Designing a minibinder against DNA-deoxyinosine glycosylase

The target, DNA-deoxyinosine glycosylase from Bacillota: MDRIEAFEPIFGENPKILILGSMPSVKSLENMEYYGHGRNQFWRIMGDLFGFDRYDDYDLRKRMIIENNIALWDVIASCERKGSLDRDIKNAKYNDIIGFIKDNPSIDKIVLNGGKAGGIYRKQFAAYLPHLESFVLYSTSPANAIPYERKYEQWKTIKDWGINDGL

The starting binder, 64 residues long: SAMIFQNILERSLRQFEEGEDESEELFEAIEAIESDEEREAGRELLRRINEDFQDRLERAEAAR

In silico complex, binder last:
């Protein structure tokens, strides 16, 4: 069983929102992009919220979420797994979420992309970060097949959370 | 094949209310189906399962 590693975090100077998944899918690792499965709706949602197209260049898409004070990471840093199934994860090592928050004190909201990320966050990290609000949102994974509009209606609540008061 | 799809369907109905982990297994099995027609039918079934689950959760929360 091969050991796999998740991505480095994406963030700017003063992120306000940290979005956490569990572990990249096989397709995301193959494409070397967060949420890189073509049917994952994360980038469609971000584009509809912040004014870009989900098919825009990845570097542009990353810049757009950074400009809206959004950081991306995952709760799992590395694990052993045969496929993409979270139940097949063995020997997980978690990312140092607490250290990341300490280094980025502008973060005041945690968004968990799906119940799996939410469960790990609550079990491993939430007790050490009682001052942060956390929100478990519908997974953007294609395995969560509810209509886009239901995902968008929930996810759009984040639109104004990244606005800087000092502008 | 039809037998593989029926086994996935039956497992999904029993496990539908057990959470997101089973949706991921069903998704992977559906995407591995070779027949375009059967794969699309599986995608539609997964959508209905997920919508019914979410509708049940929302009704339960509204009844509080």
């Amino acid at each position: 069983m091969d050991r796999i590693e998740a991505f480095e975090p994406i963030f700017g100077e003063n992120p306000k929102i940290l979005i956490l998944g569990s572990m990249p899918s096989v397709k995301s690792l193959e494409n070397m992009e967060y949420y890189g499965h073509g049917r994952n709706q994360f980038w469609r949602i971000m584009g509809d919220l912040f004014g870009f197209d989900r098919y825009d260049d990845y570097d542009l898409r990353k810049r757009m979420i950074i400009e809206n004070n959004i950081a991306l990471w995952d709760v799992i840093a590395s694990c052993e797994r045969k496929g993409s199934l979270d139940r097949d994860i063995k020997n997980a090592k978690y990312n140092d979420i607490i250290g990341f928050i300490k280094d980025n004190p502008s973060i005041d909201k945690i968004v968990l992309n799906g119940g799996k990320a939410g469960g790990i966050y609550r079990k491993q990290f939430a007790a050490y970060l009682p001052h942060l609000e956390s929100f478990v949102l519908y997974s953007t994974s294609p395995a969560n097949a509810i209509p886009y509009e239901r995902k968008y209606e929930q996810w759009k609540t984040i639109k104004d959370w990244g606005i800087n008061d000092g502008l | 094949s039809a037998m593989i799809f029926q086994n996935i369907l039956e497992r999904s109905l029993r496990q539908f209310e057990e959470g997101e982990d089973e949706s991921e297994e069903l998704f992977e099995a559906i995407e591995a189906i070779e027949s375009d027609e059967e794969r699309e039918a599986g995608r539609e079934l997964l959508r209905r399962i997920n919508e019914d689950f979410q509708d049940r959760l929302e009704r339960a929360e509204a009844a509080r």

The site on the target includes a loop from Tyr138 to Pro147, a strand from Glu133 to Leu137 and a glycine-rich stretch from Gly114 to Gly119. Its charged residues include Arg39, Asp86, Arg87, Arg122 and Arg150. Every structure and binding verdict here comes from computation, not experiment. Each step modifies the current lead, meaning the best design so far.

True or false: E24R with Q54F weakens predicted binding? False, it becomes far stronger, and both substitutions are kept. The starting binder has no reliable placement on the target. Now Arg24, in the binder's first helix, forms a salt bridge with target Asp86 and lies against Leu85 and Ala143. Phe54, in the second helix, meets target Tyr138, Asn144 and Ile146. Charge pairing and nonpolar packing may both help, but this step cannot separate them.

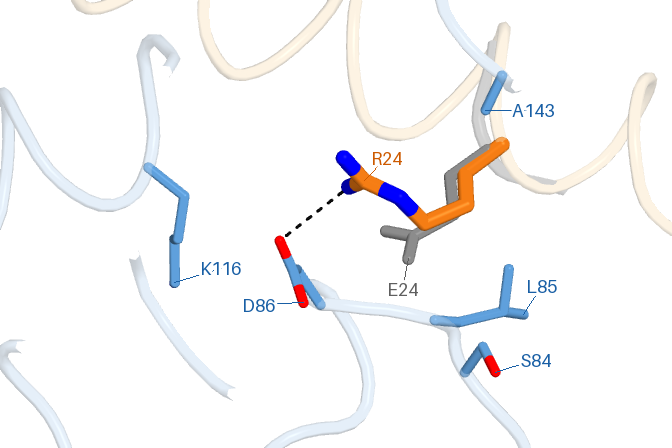
E24R near target Leu85, Asp86 and Ala143, with the old side chain gray, the new one orange and target residues blue. Each close-up shows one of several predicted models, with close polar atoms joined by dashes; some don't hold up in repeat predictions, and the text doesn't count them.

Which is expected to bind more tightly, the L46I variant or the current lead? The lead, by far. Leu46, in the second helix, rests on target Ala145, while the isoleucine variant has no dependable fit. Branching next to the backbone may suit this helical position poorly.

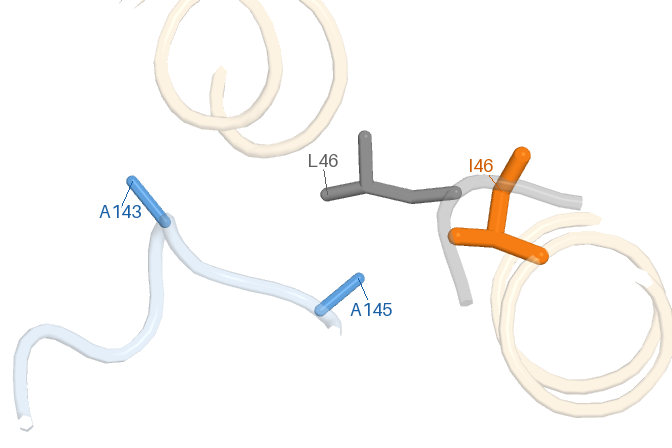
L46I beside target Ala143 and Ala145.

Is L46Y predicted to improve on the current lead? No, it is a large setback. Leucine's contact with target Ala145 again gives way to an uncertain complex. With both isoleucine and a bulky ring disfavored, the position seems to prefer leucine's particular shape.

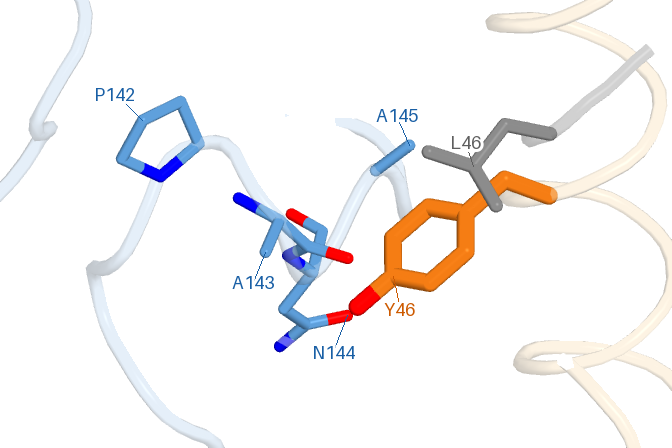
L46Y overlaid on the earlier complex, with target Pro142 to Ala145.

True or false: E17Q with E58Q weakens modelled binding? True, greatly. In the lead, Glu17 lies against target Gly115 and Lys116, while Glu58 hydrogen-bonds to target Tyr138 and pairs with Arg150. With glutamines, no clear binding mode emerges. Losing negative charge near basic residues is a plausible cause, though either substitution could be responsible.

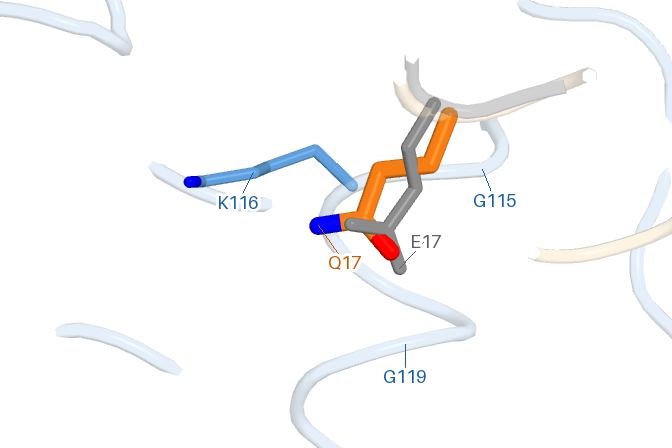
E17Q beside target Gly115, Lys116 and Gly119.

Compare F27L with the current lead: which is predicted to hold the target more tightly? The lead does. Either side chain at this first-helix position touches target Pro142 and Ala143. With leucine, however, binder Ser23, Glu31 and Asn50 lose contacts with target Ala143, Arg39 and Ala145, respectively. The larger ring may help seat its neighbors.

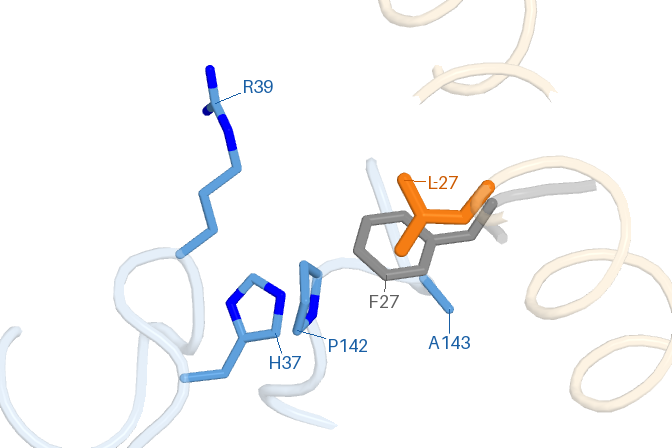
F27L among target His37, Arg39, Pro142 and Ala143.

Would D21W be a predicted improvement? No, it fares far worse. Asp21, in the first helix, sits against target Arg87, and the tryptophan variant cannot be placed with confidence. A small acid probably suits that positive neighbor better than a large ring.

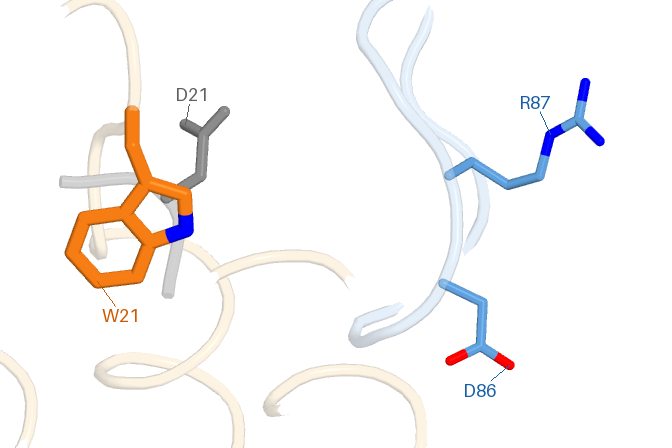
D21W beside target Asp86 and Arg87.

True or false: Q6E weakens computed binding? False, it barely shifts, and the lead stays. Gln6, in the binder's opening loop, only grazes target Ser134, and glutamate makes no lasting contact, so little seems to be at stake in this design.

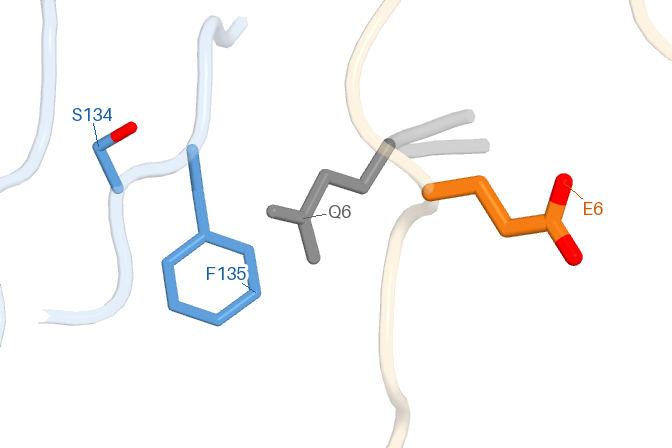
Q6E near target Ser134 and Phe135.

Between F27I and the current lead, which is the tighter modelled binder? The lead, by a wide margin. Phe27 covers target Pro142 and Ala143, whereas isoleucine leaves the binder's placement unresolved. Both smaller aliphatic replacements fall short, suggesting that hydrophobicity alone is not enough here.

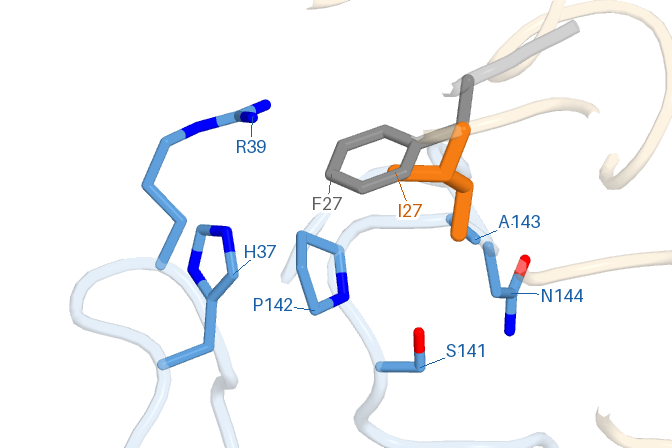
F27I overlaid on the earlier complex, with target His37, Arg39 and Ser141 to Asn144.

Is F16W expected to improve on the current lead? Yes, and it is carried forward. Phe16, in the first helix, contacts target Gly114, Gly115, Val136 and Tyr138. Tryptophan trades Gly114 for Leu137 and keeps the others, although binder Leu9 loses touch with target Val136. The broader ring may fit better along the target's strand.

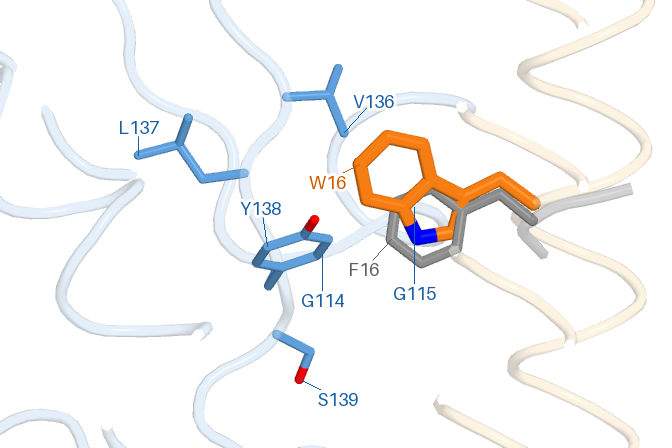
F16W with target Gly114, Gly115 and Val136 to Ser139.

True or false: R24E makes a weaker predicted binder? True, much weaker, with no settled position on the target. In this lead, Arg24 only brushes target Asp86, Arg87 and Ala143, so its contacts hardly explain the loss. Glutamate may be repelled by Asp86. This reversal shows that position 24 matters even with Phe54 present.

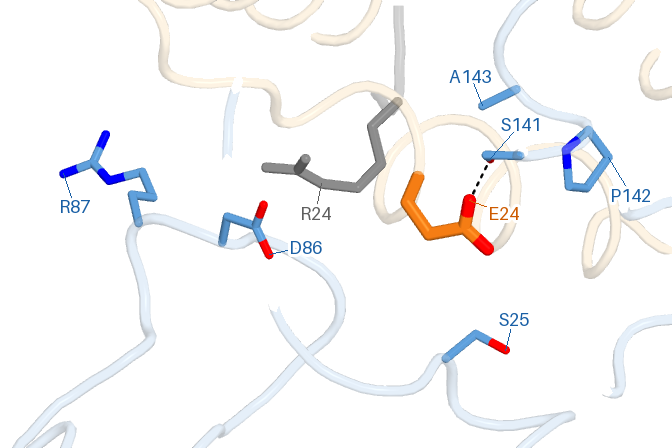
R24E near target Asp86, Arg87 and Ser141 to Ala143.

Set S23P against the current lead: which is expected to bind better? The lead, by far. Binder Ser23 hydrogen-bonds to the backbone of target Ala143, and the variant yields no convincing complex. Proline lacks the hydroxyl and may also distort the first helix.

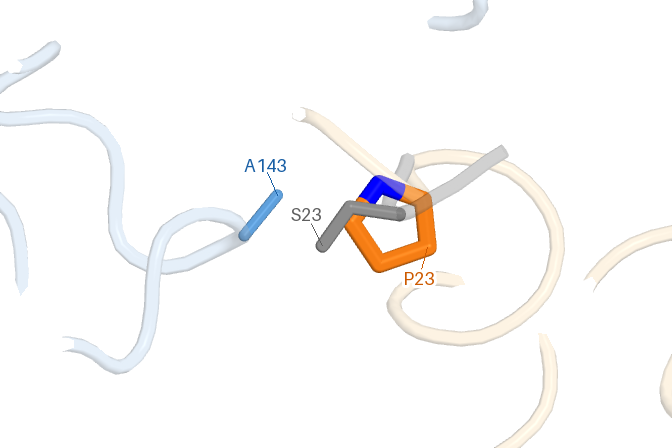
S23P beside target Ala143.

Does R47A improve on the current lead in the predictions? Yes, and it becomes the new lead. Both arginine and alanine at this second-helix position touch target Ala145. Binder Glu51 gains a salt bridge with target Arg150, while Leu13 and Trp16 lose contact with target Val136 and Tyr138, respectively. Removing a positive charge one helical turn away may free Glu51 to face the target.

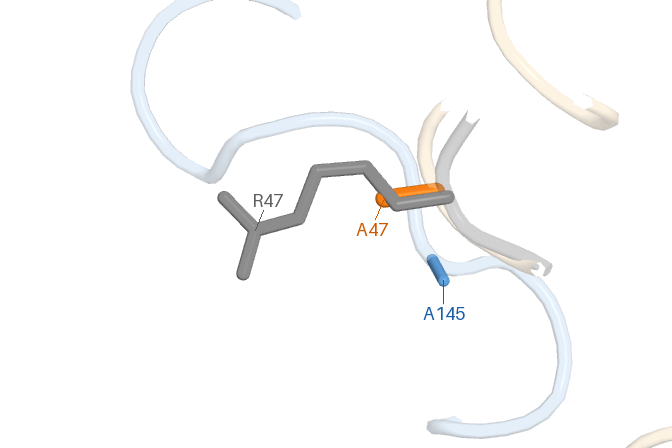
R47A beside target Ala145.

True or false: R43G lowers predicted affinity? True, sharply. Arg43, in the second helix, leans on target Arg39 despite their like charges, yet glycine leaves no trustworthy arrangement. Lost packing or a more flexible helix may outweigh any relief from repulsion.

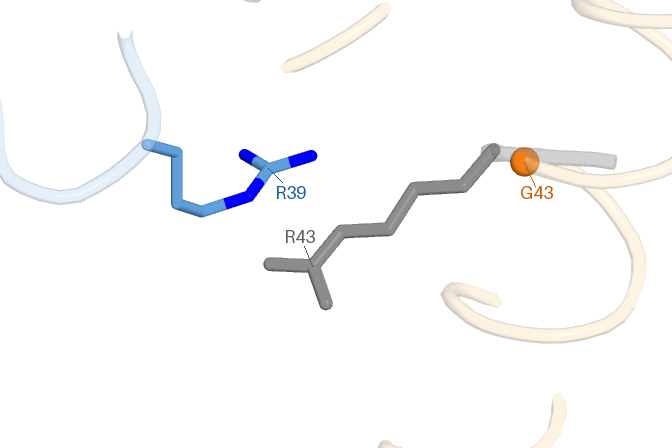
R43G overlaid on the earlier complex, with target Arg39.

Compare L13Q plus N50L with the current lead: which has stronger computed binding? The lead, by a long way. Binder Leu13 covers target Gly115, Gly118, Gly119 and Arg122, and binder Asn50 hydrogen-bonds to the backbone of target Ala145. The variant has no reliable fit. Making a packing residue polar or removing the hydrogen bond could each account for that.

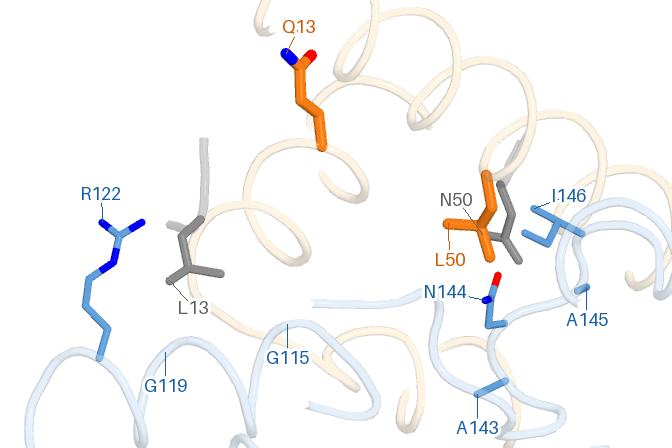
L13Q and N50L overlaid on the earlier complex, with target Gly115, Gly119, Arg122 and Ala143 to Ile146.

Is F5Y with Q6K a predicted improvement? No, it is far worse. In the lead's opening loop, Phe5 rests on target Val136 and shares a backbone hydrogen bond with it, while Gln6 now hydrogen-bonds to target Glu133 and touches Phe135. Neither replacement holds a steady contact. Binder Trp16 regains target Tyr138, but Leu13 loses target Gly115. This part of the loop appears to detach, through either substitution or both.

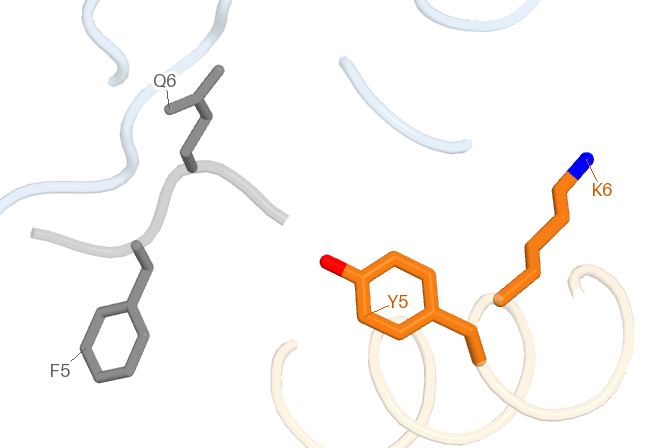
F5Y and Q6K, with the earlier binder overlaid on the new complex.

True or false: R24E, now with Ala47 present, weakens modelled binding? True, and again greatly. Here Arg24 lies against target Leu85 and Ala143 and hydrogen-bonds to Ser141, while glutamate leaves the complex uncertain. Arginine's contacts vary between leads, so its charge and reach may matter more than any single bond.

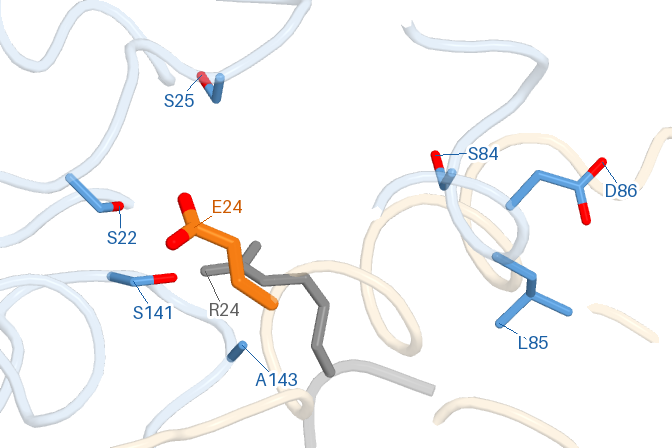
R24E near target Leu85, Asp86, Ser141 and Ala143.

Which is predicted to bind more tightly, I8G or the current lead? The lead is. Ile8, in the opening loop, hydrogen-bonds through its backbone to target Arg122, which glycine only skims. Binder Glu10 and Leu13 gain contacts with target Arg122 and Val136, but binder Ala2 and Gln6 lose theirs with target Glu153 and Glu133. Glycine may leave the loop too flexible.

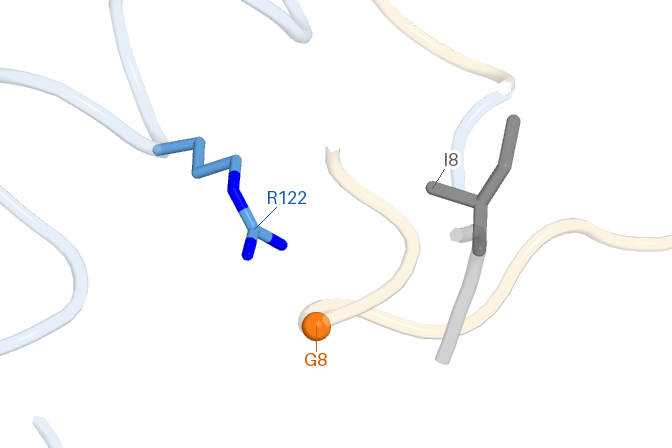
I8G near target Arg122, with the earlier binder overlaid on the new complex.

The best design carries E24R, Q54F, F16W and R47A. It has a confidently modelled interface and is predicted to bind far better than the start.

Its sequence: SAMIFQNILERSLRQWEEGEDESRELFEAIEAIESDEEREAGRELLARINEDFFDRLERAEAAR

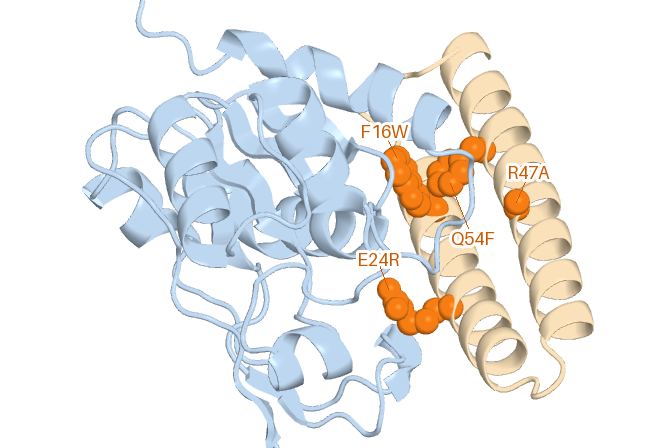
The final complex, with the target pale blue, the binder pale orange and side chains that differ from the start as orange spheres.

The predictions favor large aromatic side chains in the first helix: Trp16 by the target's strand and Phe27 on target Pro142 and Ala143. They also favor arginine over glutamate at binder position 24, near target Asp86, and leucine at 46 with alanine at 47 against target Ala145.

Other features have support only from paired substitutions or modelled contacts. These include binder Phe54 on target Tyr138 and Ile146, Leu13 over the target's glycines, Asn50 bonding to the target's backbone, Phe5 along its strand, and acids facing target Arg39, Arg87 and Arg150.

The predictions disfavor isoleucine or leucine at binder position 27, isoleucine or tyrosine at 46, tryptophan at 21, proline in place of the hydrogen-bonding Ser23, glycine at 8 or 43, and neutralizing Glu17 and Glu58 together.